# Glutamine N5-methyltransferase: a design review of one binding site

A strand tryptophan is the most distinctive residue of this site on glutamine N5-methyltransferase from Bifidobacterium, a flat aromatic surface on a protein whose neighbouring side chains are a mixture of greasy and charged. The binder is a 68-residue miniprotein that sets one helix and a strand against it. Every structure here, and every verdict on binding, is computed from how a structure prediction model judges the interface; nothing has been measured, and whether any of these designs really binds is unknown.

Target sequence: MAEIMTIKLGGRTNFVEEIPYGGGAKRSQYGWEEGMTEDQCWEAAQGWWRLEPGRAIRAKLALVLNNDSEVVAIGRIEGVVKGEDRLWLLGKQDATGYEQWLHKHVNRNRSQNPIAYFDEKRFVKPEDVTAETADIIIDDAKN

Starting binder sequence: MDEEEREEVREMRKRAPKVVRRIAKMIQEWRRRRGKGKKRKPKKRTFYVYFTSKKGNIYIFPLSVYIQ

Folding the sequences together gives this model.
């Protein structure tokens, strides 16, 4: 069973880890804002997180979500650098084979944790995504 | 481990120190902004680098750097 990691970046009011780089410098490292490239979104999502290294490194893909749960980048995890408590993801932005998921939405549960893993089987396959059929490529709201 | 995997590991071992130092620099910058004006002695910090080969095997090695 392959898992897909999702990484929700905070908006201007929801900076990740409450680590201010005041003065606007390097905002891409602390959240999402309109105008960021896919590479910038991936860079902002790489760390640093409290994650289990083994699970993270085995994820098939990492979907980077903005504050509206829109997919703003897709990354491939090639490694992890683990410190005492938190880690950084190593890899690169690469949406090959999954471009259809870009700008679609991942409806997650209302979790405080920016990181959530989902079984790949819960996603709409890229080839099944059309302009008419899927604004949301997964629905984790099991009511 | 075959020769291709051995080469992948060798390449990662060459690149990893630069990557870890970049991470350490970001941590130092973050701490500097929080601690505004506070002097800190460098501490040796150990990071564990996990790396996946193209064949899917996972390799792990430690790297230590000094962080102020």
């Amino acid at each position: 069973m392959a898992e897909i990691m999702t990484i929700k970046l905070g908006g201007r009011t929801n900076f990740v880890e409450e680590i201010p780089y005041g003065g606007g410098a390097k905002r891409s490292q602390y959240g999402w804002e309109e105008g960021m490239t896919e590479d910038q979104c991936w860079e902002a999502a790489q760390g640093w997180w409290r994650l289990e290294p083994g699970r993270a490194i085995r994820a098939k893909l990492a979907l980077v979500l903005n504050n509206d749960s829109e997919v703003v980048a897709i990354g491939r995890i090639e490694g992890v650098v683990k410190g005492e408590d938190r880690l950084w993801l190593l890899g690169k932005q690469d949406a090959t084979g999954y471009e259809q998921w870009l700008h679609k939405h991942v409806n997650r549960n209302r979790s405080q944790n920016p990181i959530a893993y989902f079984d790949e089987k819960r996603f709409v396959k890229p080839e099944d995504v059309t302009a008419e059929t899927a604004d949301i490529i997964i629905d984790d709201a099991k009511n | 481990m075959d020769e291709e995997e051995r080469e992948e590991v060798r390449e990662m071992r060459k690149r990893a120190p630069k990557v870890v130092r970049r991470i350490a620099k970001m941590i130092q910058e973050w701490r500097r902004r929080r601690g505004k004006g506070k002097k800190r002695k460098p501490k040796k910090r150990t990071f564990y680098v996990y790396f996946t080969s193209k064949k899917g095997n996972i390799y792990i090695f430690p790297l230590s750097v000094y962080i102020q």

The tryptophan is the target's W88. Near it on the target's strands lie V80, V81, K82 and L90, with W48, G83 and R86 on loops and Q29, Y30, P53 and I57 on helices. In the starting model, the binder's first helix brings I23, M26 and I27 to W88, with I23 also touching V81 and I27 touching W48. The binder's first strand runs alongside the target: F47 lies against V81 and G83, Y50 against P53, V80 and K82, and T52 against I57. The backbones of Y48, Y50 and T52 hydrogen-bond to the backbones of K82, V80 and E78. From the second strand, I58 also reaches I57. This starting design is the first "current lead", and each variant below is compared with the lead of its moment.

1. Variant F47S puts a serine in place of phenylalanine on the binder's first strand. The substitution is predicted to be severely damaging, so the starting design remains the current lead. F47 had covered V81 and G83 of the target; S47 only grazes V81, K82 and G83. The binder also shifts, and it loses both the contact of I27 with W88 and the salt bridge between R45 and the target's E84. V19 gains L90 and Y50 gains I57, but these do not rescue the prediction. A likely reason is that serine is too small and polar to replace phenylalanine's greasy surface over V81.

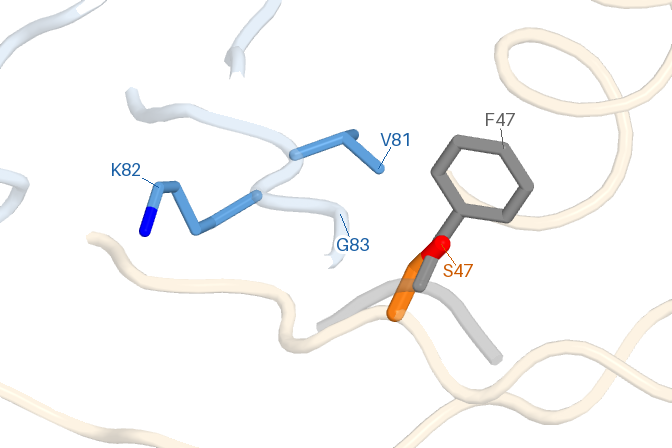
Close-up of F47S, with the old side chain gray, the new one orange, and target residues V81, K82 and G83 blue. These views use one predicted model apiece and draw its polar contacts as dashes; only those that persist from model to model count as bonds in the text.

2. Variant I23E/F51L changes a helix isoleucine to glutamate and a strand phenylalanine to leucine. By the model it is less likely to bind than the current lead, which stays in place. I23 had rested on V81 and W88. E23 turns to G22 of the target instead and hydrogen-bonds to the backbone of G23, while the binder shifts and both M26 and I27 lose W88. At position 51, phenylalanine and leucine alike make only marginal contact with I57, E78 and G79. The two substitutions are not separated, but a charged side chain is probably a poor exchange for a greasy one beside V81 and W88.

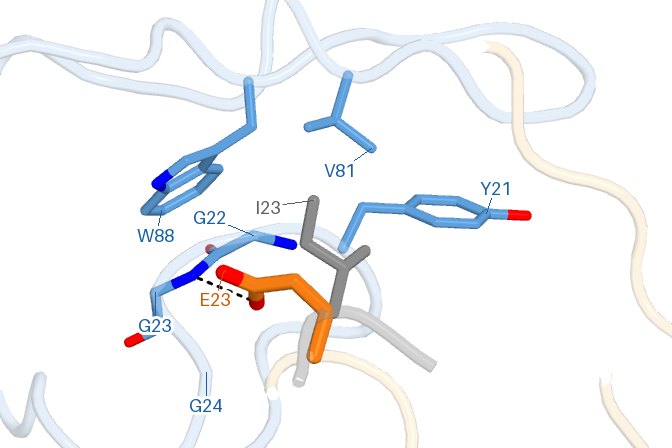
Close-up of I23E, with target residues Y21, G22, G23, G24, V81 and W88.

3. Variant V49I/I58T enlarges a valine on the first strand and swaps an isoleucine on the second strand for threonine. The modelled interface deteriorates, and the lead is unchanged. I49 makes fuller contact with V81, which V49 had only skimmed, and T58 still reaches I57 as I58 did. Elsewhere, R15 forms a salt bridge with the target's E78 and I23 gains W48, while I27 loses W88. Losing that greasy contact may matter, though the model does not show which substitution is responsible.

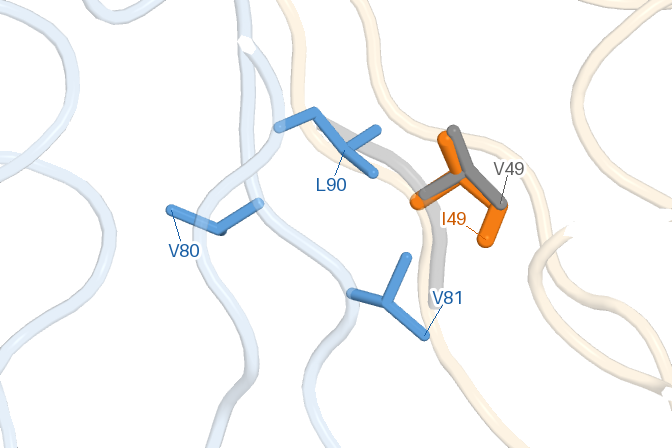
Close-up of V49I, with target residues V80, V81 and L90.

4. Variant V49T places threonine at the same strand position, this time alone. It is predicted to be advantageous and becomes the current lead. T49 now rests on V81, where V49 had made only slight contact. V19 and F51 both gain L90 of the target, while Y50 loses K82 and T52 loses its backbone hydrogen bond to E78. The extra greasy contact at L90 may outweigh those losses. Contact with V81 cannot be the whole explanation, because I49 made it too, in a variant that fared worse.

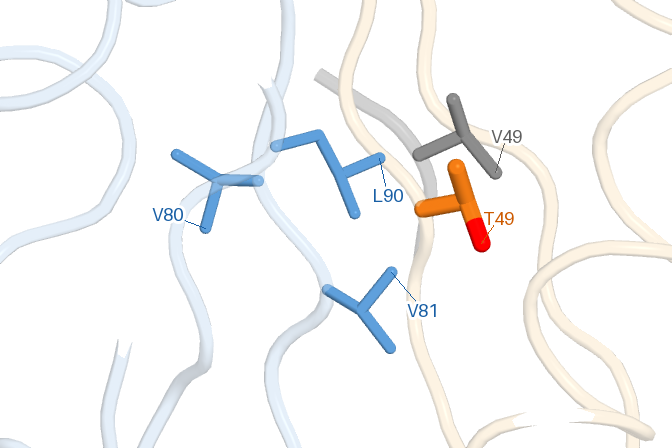
Close-up of V49T, with target residues V80, V81 and L90.

5. Variant V19L/F47L, built on the T49 lead, introduces two leucines, one on the helix and one on the first strand. It is expected to hurt binding badly, and the lead stays as it was. L19 keeps V19's contact with L90. L47 holds on to V81 but gives up the contacts with G83 and W88 that F47 makes in this lead, and T52 gains I57. Both new side chains are greasy, so a loss of that character is not the cause. The contacts do not account for so large a drop, and the pair leaves open which leucine is to blame.

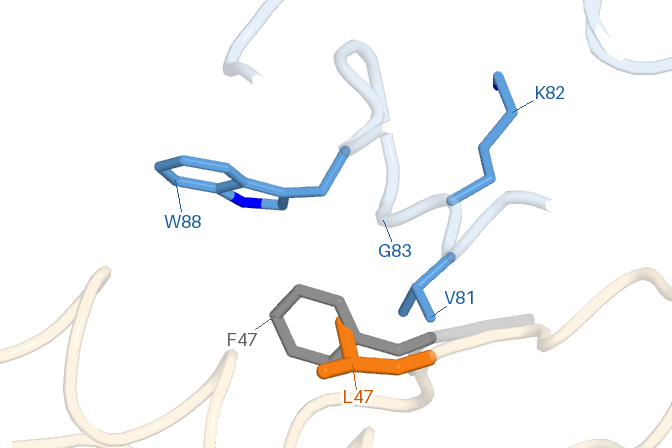
Close-up of F47L, with target residues V81, K82, G83 and W88.

6. Variant R22Q/R33H removes two arginines from the helix, leaving glutamine and histidine. The result is less likely to bind, by the model, and the lead is kept. R22 had only brushed the target's G23, and Q22 has no steady contact; position 33 has none before or after. Y50 gains I57 and K82, whereas F51 lets go of L90. That last change could contribute, but the direct contacts at the two altered positions explain little, and the two effects cannot be told apart.

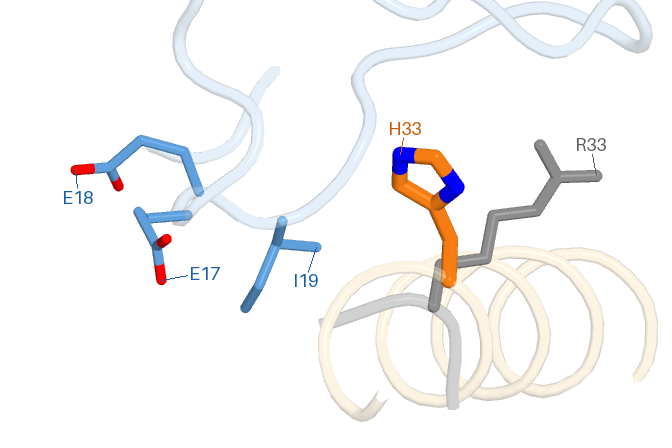
Close-up of R33H, with target residues E17, E18 and I19.

7. Variant W30E trades a tryptophan near the end of the helix for glutamate. The substitution is predicted to be damaging, and the lead is not replaced. In this lead W30 lies against the target's I19; E30 finds no steady partner. M12 picks up L90 and Y50 picks up I57 and K82, but T49 loses V81 and F51 loses L90. Glutamate, being charged and lacking an aromatic ring, probably cannot supply the greasy contact that tryptophan offers.

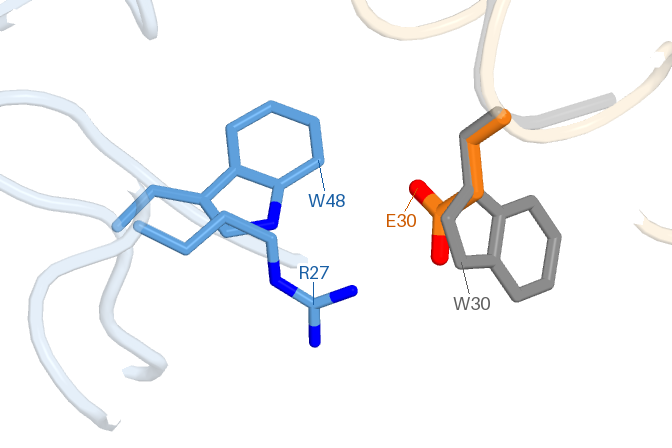
Close-up of W30E, with the old binder laid onto the new pose and target residues R27 and W48.

8. Variant T52L gives the first strand a leucine in place of threonine. It is predicted to be tolerated, with binding about level with the current lead, which is retained. T52 just touches I57 of the target; L52 makes fuller contact with I57 and also meets R58. The larger greasy side chain therefore fits, yet its added contact brings no clear predicted gain. This edge of the site may simply contribute little.

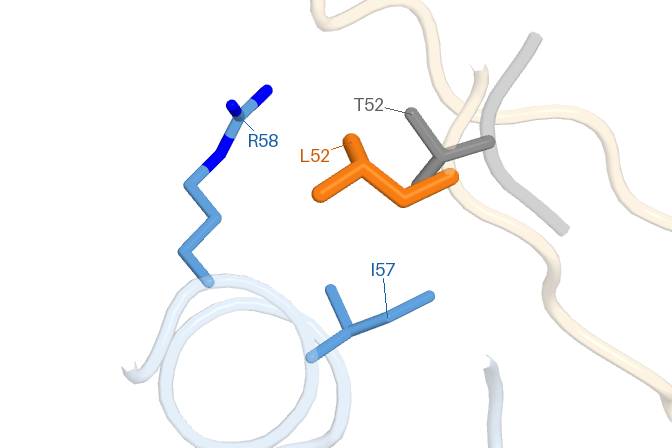
Close-up of T52L, with target residues I57 and R58.

9. Variant I23V/F47L trims the helix isoleucine to valine and changes the strand phenylalanine to leucine. The modelled interface improves, and this variant becomes the current lead, carrying V23, L47 and T49. V23 keeps both of I23's contacts, with V81 and W88. L47 still covers V81 but no longer touches G83 or W88. The other changes are at W30, which leaves I19 for W48 and R86, and at Y50, which regains K82. Stacking more aromatic surface near W48 may help, but the credit belongs to the pair: F47L was also present in the poorly predicted V19L/F47L variant, and I23V is never tried alone.

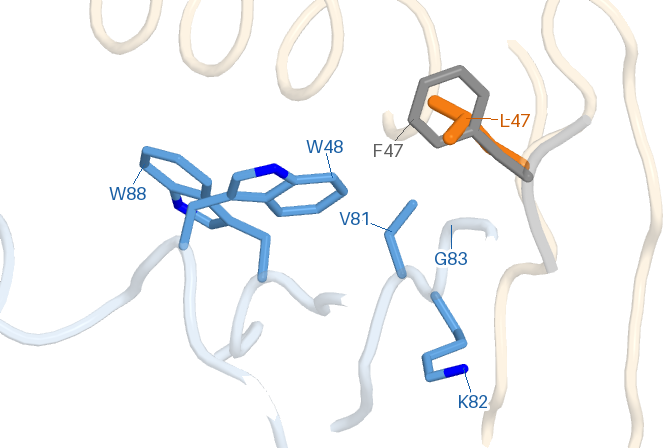
Close-up of F47L, with target residues W48, V81, K82, G83 and W88.

10. Variant T46Q lengthens a polar side chain at the start of the first strand. It is predicted to be neutral, and the lead does not change. Both T46 and Q46 come only marginally close to the target's K82 and G83. One uncharged polar residue replaces another where little contact is made, which probably explains the lack of effect.

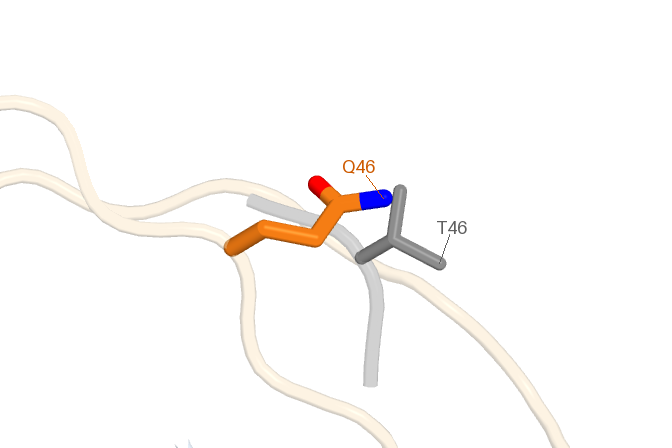
Close-up of T46Q, where no target residue is close enough to be drawn.

11. Variant R33Y swaps a helix arginine for tyrosine. Binding is expected to stay about the same, so the current lead is kept. In this lead R33 rests on Q29 and Y30 of the target, while Y33 turns to F15 and I19. An aromatic ring suits those greasy neighbours, and the new contacts may roughly compensate for the old ones.

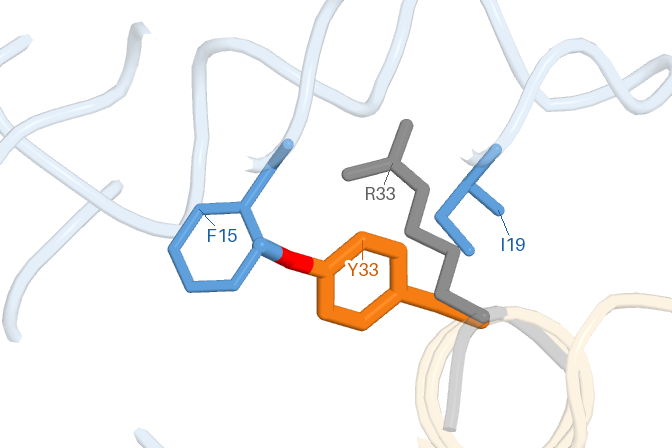
Close-up of R33Y, with the old binder laid onto the new pose and target residues F15 and I19.

12. Variant V23S/F51Y puts serine on the helix and tyrosine on the first strand. It is predicted to be severely damaging, and the lead stands. V23 had touched V81 and W88, and F51 had touched L90; neither replacement keeps a steady contact with the target, and the binder takes up a different pose. Serine's small, polar side chain is likely a poor match for the greasy patch at V81 and W88, though the share owed to F51Y is unresolved.

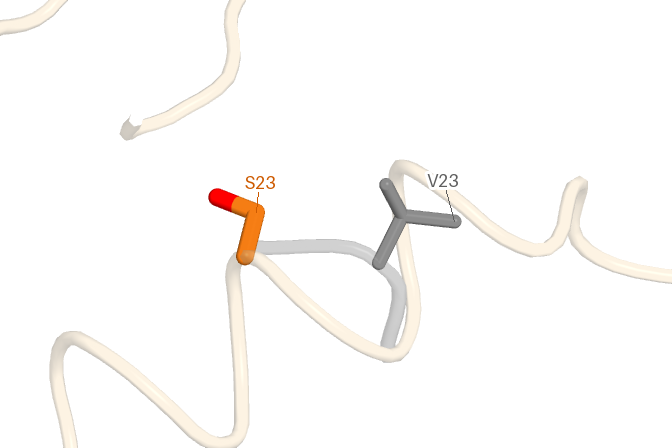
Close-up of V23S, with the old binder laid onto the new pose and no target residue close enough to be drawn.

13. Variant Y50L replaces a tyrosine in the middle of the first strand with leucine. It is far less likely to bind, by the model, and does not displace the lead. Y50 lies against P53, V80 and K82, and its backbone hydrogen-bonds to V80. With L50, the model no longer settles on a placement it trusts, so no new contacts can be read. Leucine is greasy but has neither the aromatic ring nor the hydroxyl of tyrosine, and one or both seem to matter here.

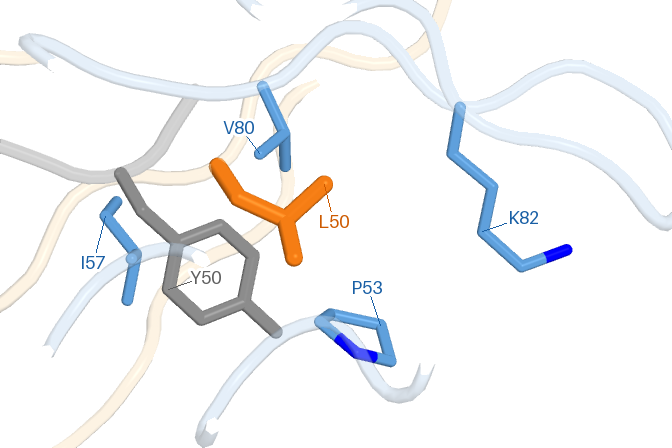
Close-up of Y50L, with target residues P53, I57, V80 and K82.

14. Variant K25R exchanges one positively charged helix residue for another. The change is predicted to make no real difference, and the lead remains. Neither K25 nor R25 has a steady contact with the target. With the charge preserved and no partner to lose, a neutral result is unsurprising.

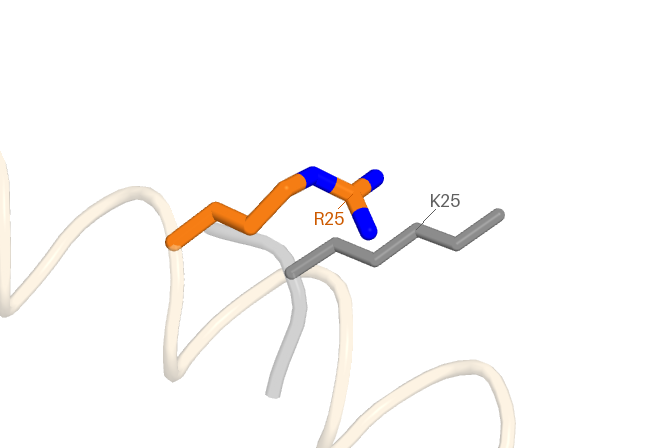
Close-up of K25R, where no target residue is close enough to be drawn.

15. Variant Y48L substitutes leucine for the tyrosine just before T49 on the first strand. The modelled interface deteriorates sharply, and the lead is unchanged. The backbone hydrogen bond between position 48 and K82 survives, and the tyrosine side chain had no listed contact with the target. The binder nevertheless shifts: W30 loses W48 and R86, F51 loses L90, and only T52 gains, at I57. Those losses fit the poor prediction, but the contacts do not show why this side chain triggers them.

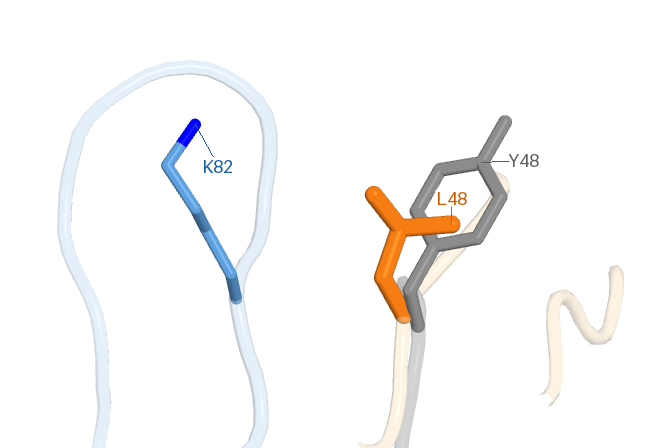
Close-up of Y48L, with target residue K82.

16. Variant R33Y/F51A combines the helix tyrosine with an alanine on the first strand. It is expected to hurt binding, and the lead is retained. Y33 reaches F15, I19 and Y30, whereas A51 only skims I57 and E78 and no longer covers L90. Since R33Y alone is predicted to be neutral, the cost most likely comes from F51A, whose small side chain gives up phenylalanine's contact with L90.

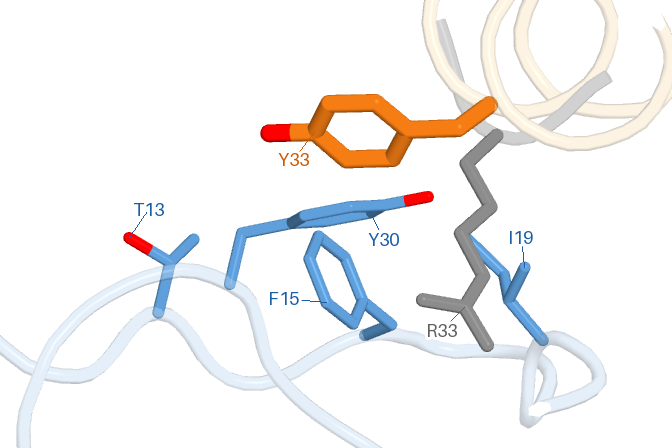
Close-up of R33Y, with the old binder laid onto the new pose and target residues T13, F15, I19 and Y30.

The best design overall is therefore the lead that carries I23V, F47L and V49T together. It is predicted to bind far better than the starting design, and the model is confident of its interface.

Final binder sequence: MDEEEREEVREMRKRAPKVVRRVAKMIQEWRRRRGKGKKRKPKKRTLYTYFTSKKGNIYIFPLSVYIQ

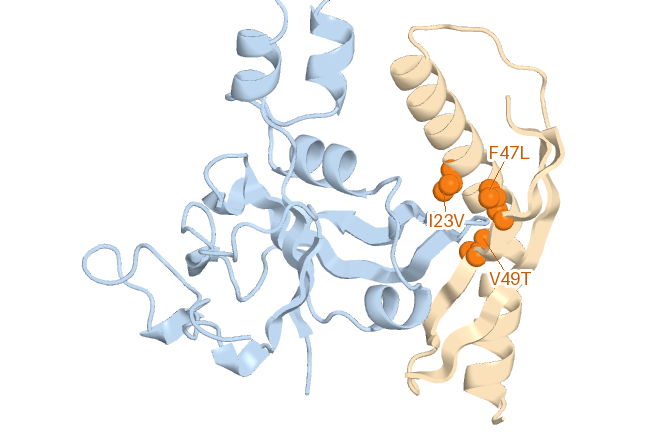
The whole final complex, with the target pale blue, the binder pale orange, and the side chains that differ from the start, at positions 23, 47 and 49, as orange spheres.

What this target wants, as far as the predictions go, is a greasy and partly aromatic helix face joined to a well-paired strand. On the helix, V23, M26 and I27 gather around the target's W88. Position 23 favors a compact greasy side chain; glutamate and serine there appear only in variants that fare worse, though each comes with a change at position 51. M26 and I27 are untested, so their value is inferred from contacts alone. W30 is best kept aromatic, near W48 and R86, and not made acidic. V19 reaches L90, but its replacement by leucine is never judged alone.

On the strand, Y50 is the clearest requirement, and Y48 also appears necessary, for reasons the contacts leave open. Position 47 needs greasy cover for V81: serine is predicted to be harmful, while leucine succeeds in one pairing and fails in another. Threonine is favored at 49. Phenylalanine at 51 is the safest choice for reaching L90, with alanine the best-isolated warning against shrinking it. Positions 25, 46 and 52 tolerate the changes tried, and 33 accepts tyrosine. One caution for further work is that the binder's R34 sits close to the target's R86, where like charges should repel; no variant tests a change there. Above all, the predictions favor keeping polar or acidic side chains away from V81 and W88.